Client: My target is a BON domain-containing protein from Dyella: MRLRMMAGLAIWVAGQALAFQAAPAPTHQAASQIHSSADAQLQASVRRAIANDASLSDAGHRVVVIVSDSAVVLRGRVQDDAEKSRIDMLVRSVSGVKEVTDELDVKQ

My starting binder is a nanobody: DVQLVESGGGLVQPGGSLRLSCAASGFTFSSFDMGWFRQAPGKEREFIGAILASSGRAFYAVSVKGRFTISRDNSKNTLYLQMNSLRPEDTAVYYCAAARIPKKSSRHHFYWGQGTLVTVSS

Structure prediction before any mutation:
Amino acid sequence: MRLRMMAGLAIWVAGQALAFQAAPAPTHQAASQIHSSADAQLQASVRRAIANDASLSDAGHRVVVIVSDSAVVLRGRVQDDAEKSRIDMLVRSVSGVKEVTDELDVKQ
Amino acid sequence: DVQLVESGGGLVQPGGSLRLSCAASGFTFSSFDMGWFRQAPGKEREFIGAILASSGRAFYAVSVKGRFTISRDNSKNTLYLQMNSLRPEDTAVYYCAAARIPKKSSRHHFYWGQGTLVTVSS
Repeated sequence: MRLRMMAGLAIWVAGQALAFQAAPAPTHQAASQIHSSADAQLQASVRRAIANDASLSDAGHRVVVIVSDSAVVLRGRVQDDAEKSRIDMLVRSVSGVKEVTDELDVKQ
Repeated sequence: DVQLVESGGGLVQPGGSLRLSCAASGFTFSSFDMGWFRQAPGKEREFIGAILASSGRAFYAVSVKGRFTISRDNSKNTLYLQMNSLRPEDTAVYYCAAARIPKKSSRHHFYWGQGTLVTVSS
């Protein structure tokens, strides 16, 4: 009853914050990553390179990419040592990447 | 100081074979993972495969697995790419790459070669 009426609410009524009030949901990390448009562009390029590599496992496609000042941090679990090396080489190959901190873990 | 120089590119017919070499200098070759990339006209650079320094294990992109073989000769500081069963889609500039975090060097963690052109056409 209360939900259907109000809570996130306003929108249903007026501005269905379509995303349904979740609008503010973007966490701290997303907000802090917008310190530089160049970093945002680089992050998109790195994520595209990973997404376009059809030979990566599902885990490899889901690695977390964090960019600040042209430095890339990679986090997540990958299938084996070869996939870790593949992602590392792939990311370092992207134009504009100055440093890579590889925090990828191999699945046990 | 660091140099990666590819050679062996050229024109080859579909179904043919070609062997590329990458001569390396200016770093400790045996401690670097070595890789091959290619870039066709108007396309983004594509990862082909690599060979690990530690184990000597090679791994490949799906598009070339079973047709291409990567090897290295640490005594000659040379990386090789054997390409068999070539297709027109394999036409590209092929690049050698070397990757590692150097312990004492101020050099970049990743080095590119100059590229060598492979054209597969009848």

What site does it cover?

Consultant: A mostly helical surface. Numbering each chain sequentially, binder Phe37, Phe47, Ala50 and Phe110 gather around target Met89, while binder Asp33 hydrogen-bonds to target Ser85 and binder Arg57 pairs with target Asp80. All structures and outcomes here are computed, not measured.

Client: If the F59W mutant were built, would it beat the starting design?

Consultant: Probably not; it is predicted to fall short. Binder Phe59, in CDR2, rests against target Ala82 and Arg86. With tryptophan there is no reliable pose, perhaps because the larger ring fits poorly against the helix.

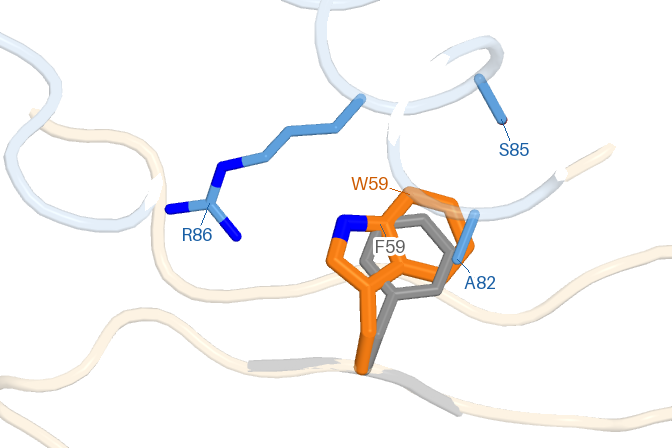
F59W overlaid on the earlier pose, with the old side chain gray, the new one orange, and target Ala82, Ser85 and Arg86 blue. Here and below, any dashes link polar atoms that lie close in one sampled model; a bond that most other predictions lack is treated as absent in the text.

Client: Should I worry about what A99L/S106G does to binding?

Consultant: No, predicted binding improves, and this becomes the current lead. In CDR3, Ala99 only grazes target Met89, whereas leucine lies against both Asp88 and Met89. Binder Arg45 also gains contact with target Ser93. Position 106 has no lasting contact either way. Better filling at 99 is plausible, but neither swap is tested alone.

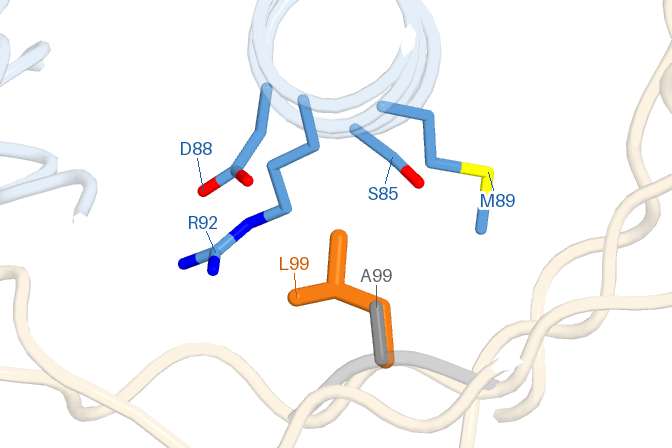
A99L, the old binder overlaid on the new pose, with target Ser85, Asp88, Met89 and Arg92.

Client: Would you expect R107S to help engage the target?

Consultant: No, predicted engagement is about the same, so the lead stays. Neither arginine nor serine holds a steady target contact at this CDR3 position.

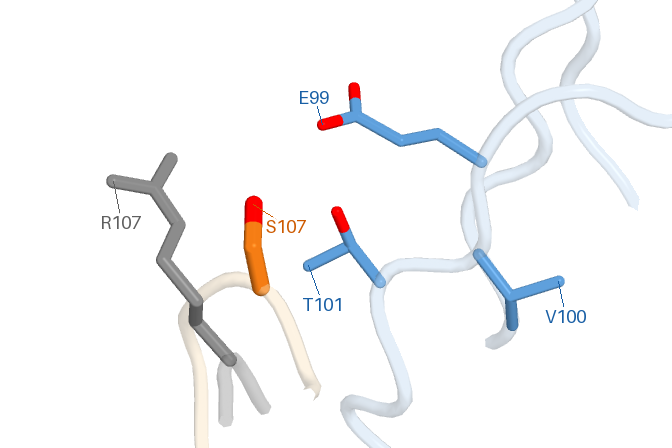
R107S near target Glu99, Val100 and Thr101.

Client: Is F110R worth synthesizing for tighter binding?

Consultant: No, it is predicted to bind far worse. Phe110 in CDR3 leans on target Arg92, and the mutant has no dependable pose. Replacing the ring with a positive charge beside that arginine may cause repulsion.

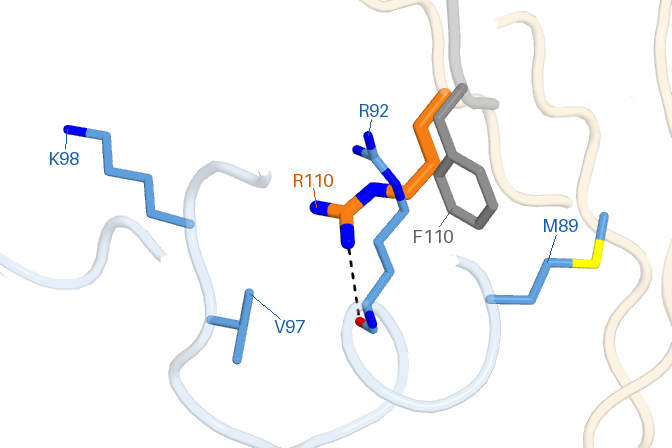
F110R with target Met89, Arg92, Val97 and Lys98.

Client: Does L52R/G106L weaken or strengthen binding?

Consultant: It weakens predicted binding. In CDR2, Arg52 keeps leucine's contacts with target Asp81 and Ala82 and adds a salt bridge to Asp81. Binder Leu106 newly reaches target Thr101 and Glu103. These gains don't explain the decline, and either swap could be responsible.

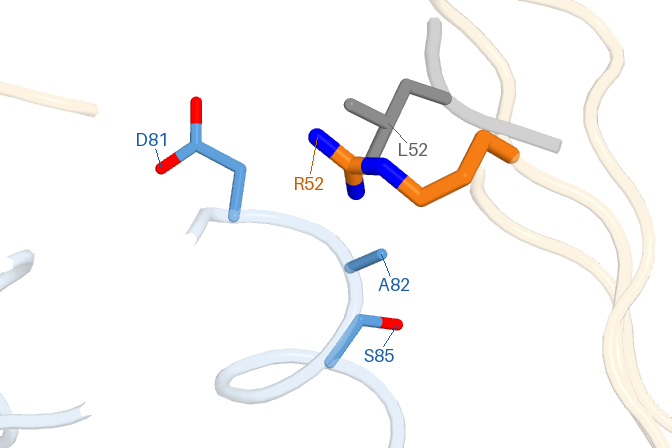
L52R beside target Asp81, Ala82 and Ser85.

Client: Should I prioritize G35A/S105D?

Consultant: No, predicted binding falls sharply, and the pose becomes uncertain. Gly35 in CDR1 just brushes target Met89, while Ser105 in CDR3 has no steady partner. A methyl might crowd the methionine, or aspartate might repel the target's acidic residues; this pair cannot separate the two.

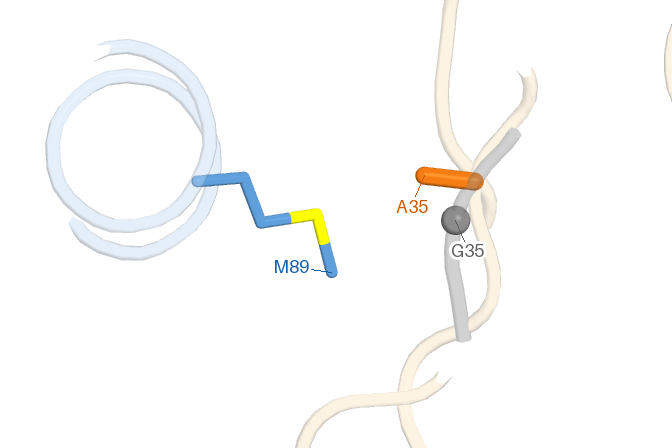
G35A beside target Met89.

Client: Would an L99Y mutant outdo the current lead?

Consultant: Probably not; it is expected to fall far short. Binder Leu99 fits against target Asp88 and Met89, but tyrosine yields no trustworthy pose. Its ring may be too large for that space.

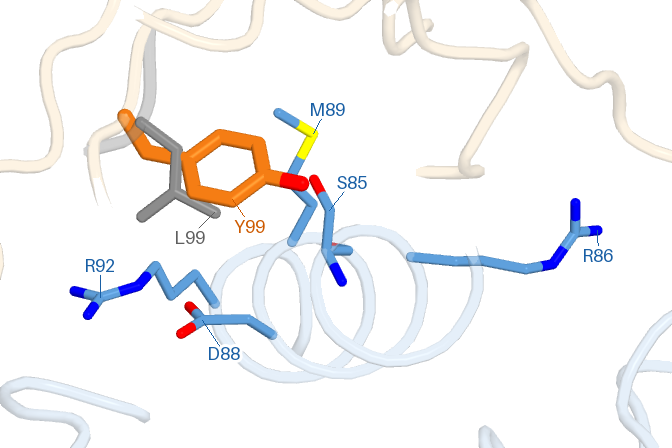
L99Y overlaid on the earlier pose, with target Ser85, Arg86, Asp88, Met89 and Arg92.

Client: Is R107M any cause for concern?

Consultant: No, it seems to leave predicted binding alone. Methionine, like arginine, finds no stable partner on the target, so the charge appears to matter little in this lead. Binder Arg107 stays.

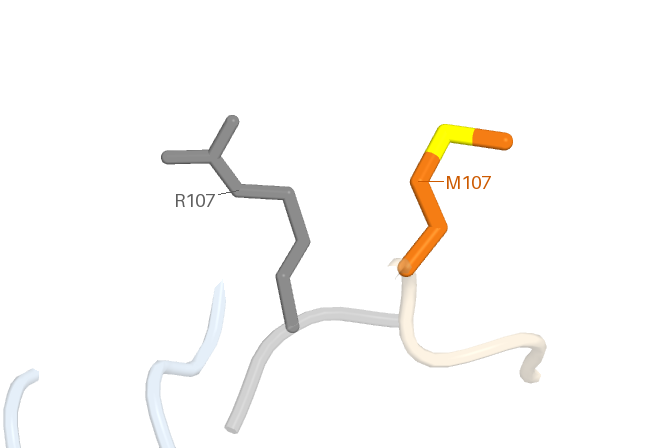
R107M, the old binder overlaid on the new pose, with no target residue close enough to draw.

Client: Would L99N help the binder engage?

Consultant: Yes, the predicted gain is large, making this the current lead. Binder Asn99 still touches target Met89, and hydrogen-bonds to Asp88 where leucine only pressed against it. A compact amide plausibly suits that carboxylate better than a hydrocarbon or a bulky ring. Elsewhere, binder Arg57 gains target Ala82 and binder Phe59 gains target Ser85, while binder Phe47 and Trp112 let go of target Arg86 and Ser93, respectively.

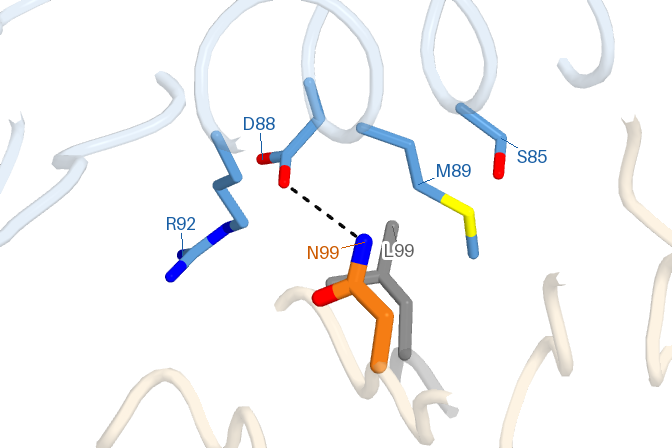
L99N with target Ser85, Asp88, Met89 and Arg92.

Client: Is I101Q worth making?

Consultant: No, it is expected to bind worse. Ile101 in CDR3 lies against target Lys84, Asp88 and Asp102. Glutamine keeps Lys84 and hydrogen-bonds to Asp102 but loses Asp88, and the contacts binder Arg57 and Phe59 just gained disappear. The new bond apparently doesn't repay the lost packing.

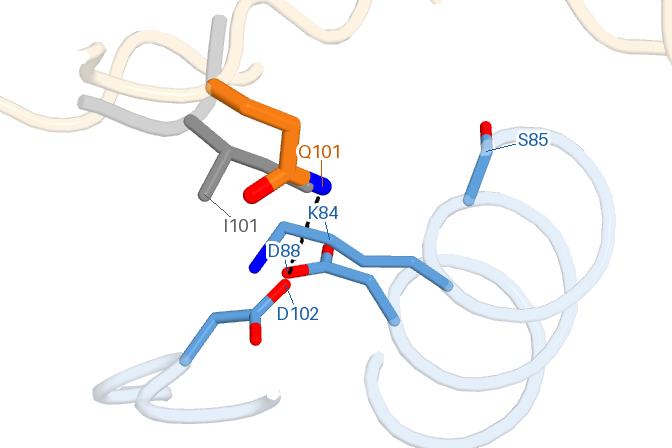
I101Q with target Lys84, Ser85, Asp88 and Asp102.

Client: Does I101N strengthen binding or weaken it?

Consultant: It weakens it, by prediction. Asparagine touches and hydrogen-bonds to target Asp102 but gives up Lys84 and Asp88. Although binder His108 also gains contact with target Asp102, isoleucine's broader nonpolar surface seems more useful.

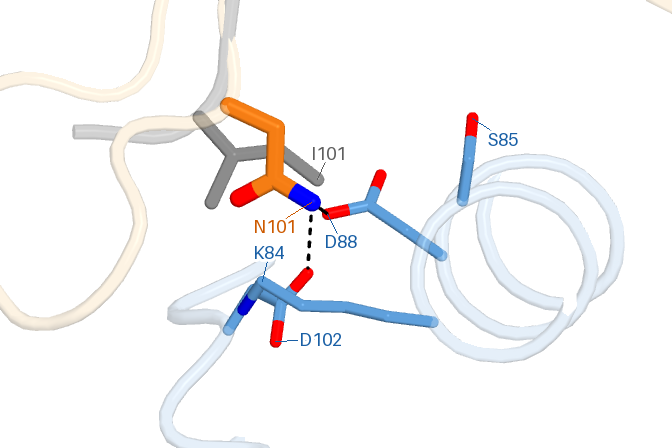
I101N with target Lys84, Ser85, Asp88 and Asp102.

Client: Should L52F be high on my list?

Consultant: No, computed binding falls. Phenylalanine keeps leucine's contacts with target Asp81 and Ala82 and adds Ser85, but the binder shifts. Its Asp33 loses the hydrogen bond to target Ser85, and its Arg57 switches from target Asp80 to Asp81. The extra bulk may displace well-placed polar pairs.

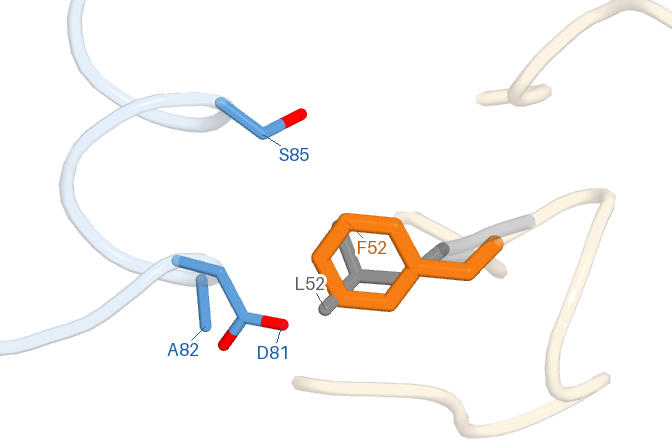
L52F beside target Asp81, Ala82 and Ser85.

Client: Assuming H108T were built, would it beat the current lead?

Consultant: Most likely, yes; it is predicted to bind better and takes over as lead. In CDR3, Thr108 keeps histidine's hydrogen bonds to target Arg92 and the Val100 backbone, and adds a backbone-to-backbone bond with Val100. Binder Gly106 likewise pairs with the backbone of target Asp102, while binder Ile101 and Ser105 reach target Ser85 and Glu103, respectively. Threonine favors extended backbones, which may help the loop lie along the target's strand.

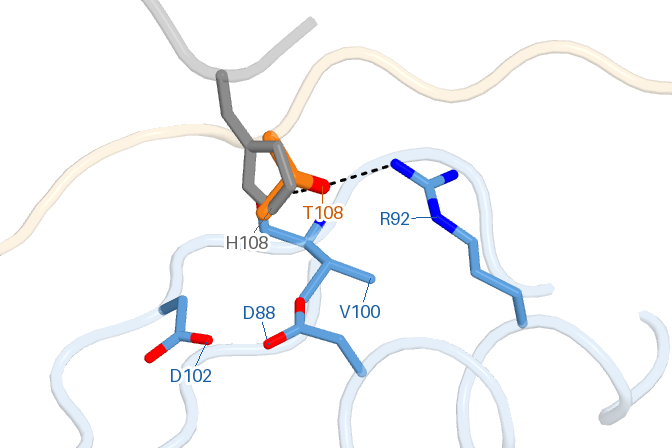
H108T with target Asp88, Arg92, Val100 and Asp102.

Client: Should I worry about G106K?

Consultant: Yes, binding is predicted to worsen. Lysine touches target Glu103, but glycine's backbone bond to target Asp102 goes, as does the backbone pairing of binder Thr108 with target Val100. Glycine may permit a loop shape that longer side chains disfavor.

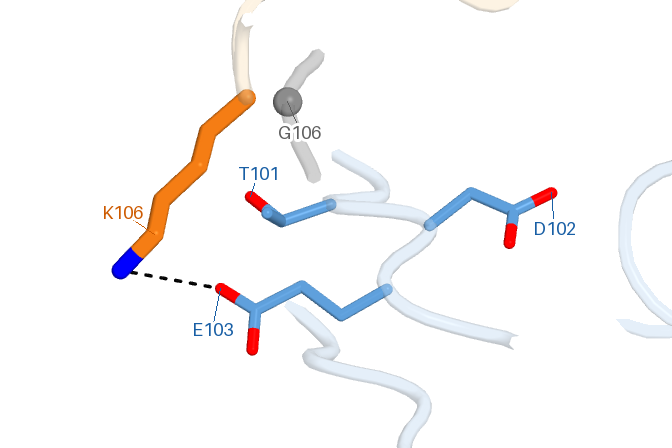
G106K beside target Thr101, Asp102 and Glu103.

Client: Do you expect K104T to help engagement?

Consultant: No, modelled engagement seems unaffected, and the swap isn't kept. Lys104 in CDR3 only skims target Asp102 and threonine makes no lasting contact, so there appears little to lose.

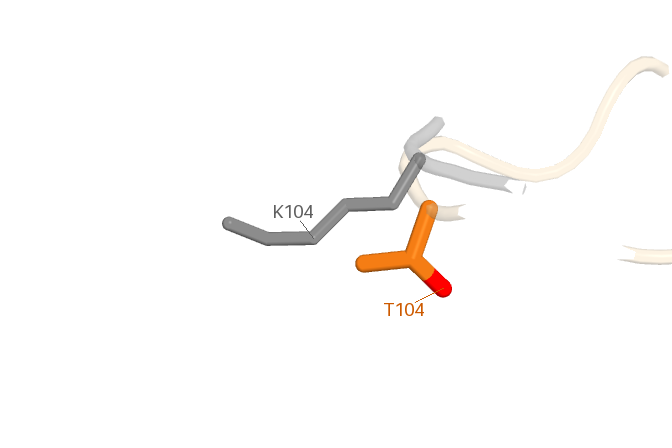
K104T, with no target residue near enough to draw.

Client: Would D33Y/R107H be worth synthesizing?

Consultant: No, predicted binding is far worse, with no credible pose. In the current lead, Asp33 in CDR1 hydrogen-bonds to target Ser85, and binder Arg107 now forms a salt bridge with target Glu99. Tyrosine may crowd the helix, but the earlier neutral swaps at 107 come from a lead without that bridge, so they don't clear histidine.

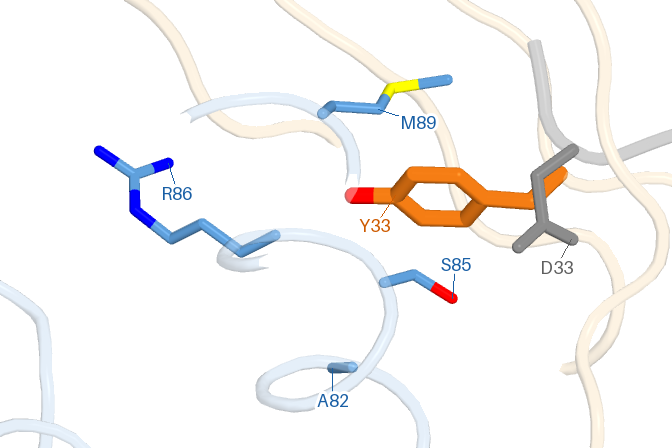
D33Y with target Ala82, Ser85, Arg86 and Met89.

Client: Which way does F110M move binding?

Consultant: It is predicted to weaken it. Methionine keeps the contact with target Arg92 and adds Met89, yet binder Phe47 moves from target Met89 to Arg86, and binder Arg57 and Phe59 lose some packing. A flat ring may support the target's arginine better than a flexible chain does.

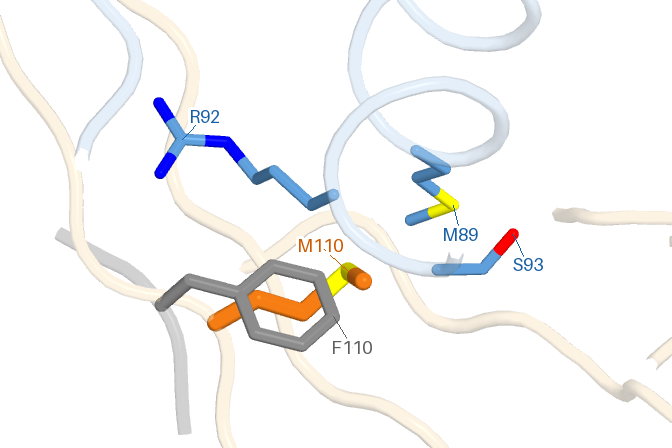
F110M beside target Met89, Arg92 and Ser93.

Client: Should I prioritize I101N now that the lead carries Thr108?

Consultant: No, expected binding falls. Isoleucine here rests on target Ser85, Asp88 and Asp102; asparagine instead hydrogen-bonds to both aspartates. Those bonds may not offset the lost packing and the cost of stripping water from polar groups.

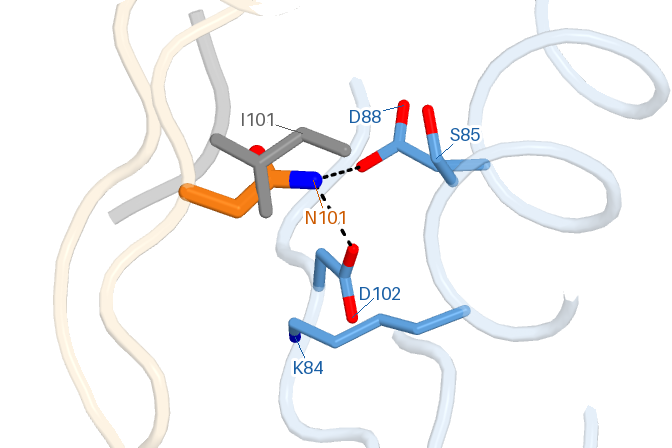
I101N among target Lys84, Ser85, Asp88 and Asp102.

Client: Would a T108K mutant beat the current lead?

Consultant: Probably not; it is predicted to be far worse. Lysine hardly reaches target Arg92 and loses threonine's hydrogen bonds to it and to Val100. The binder shifts, and its Gly106 separates from target Asp102. A long, positive side chain near the arginine may disrupt the strand pairing.

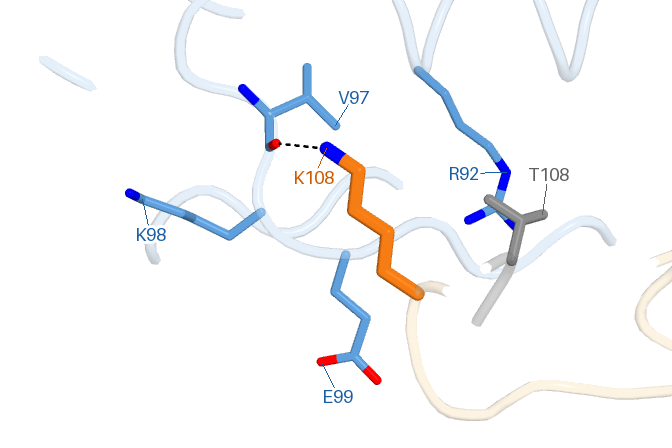
T108K, the old binder overlaid on the new pose, with target Arg92, Val97, Lys98 and Glu99.

Client: Which design ranks best overall?

Consultant: The one carrying A99N/S106G/H108T, which has a confidently modelled interface and is predicted to bind far better than the start: DVQLVESGGGLVQPGGSLRLSCAASGFTFSSFDMGWFRQAPGKEREFIGAILASSGRAFYAVSVKGRFTISRDNSKNTLYLQMNSLRPEDTAVYYCAANRIPKKSGRTHFYWGQGTLVTVSS

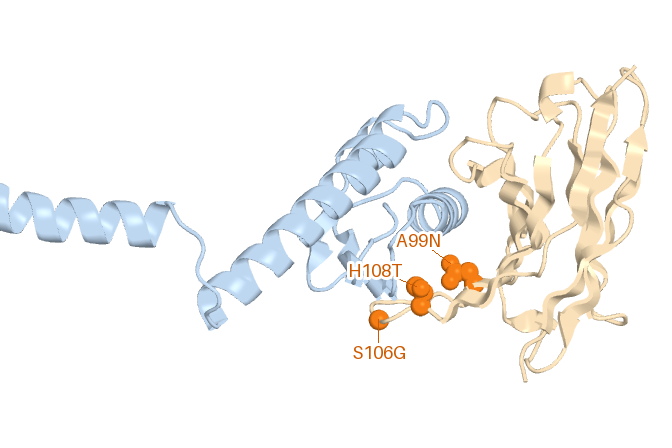
The final complex, target pale blue and binder pale orange, with side chains that differ from the start as orange spheres.

Client: So what does this target want from a binder?

Consultant: The predictions favor nonpolar cover for target Met89, supplied by binder Phe37, Phe47 and Ala50, and an aromatic Phe110 against target Arg92. Along the helix, they prefer binder Leu52 and Phe59 to larger replacements, and Ile101 to amides. Binder Asp33 and Arg57 provide polar links to target Ser85 and Asp80.

At binder position 99, compact, polar asparagine does best, although its hydrogen bond to target Asp88 doesn't persist in the final model. Binder Gly106 and Thr108 appear to let CDR3 pair with the target's strand at Asp102 and Val100, while binder positions 104 and 107 tolerate the single swaps tried.

The predictions argue against a bulky ring at binder position 99, positive side chains at 108 or 110, and new contacts that come at the expense of existing packing or backbone pairing.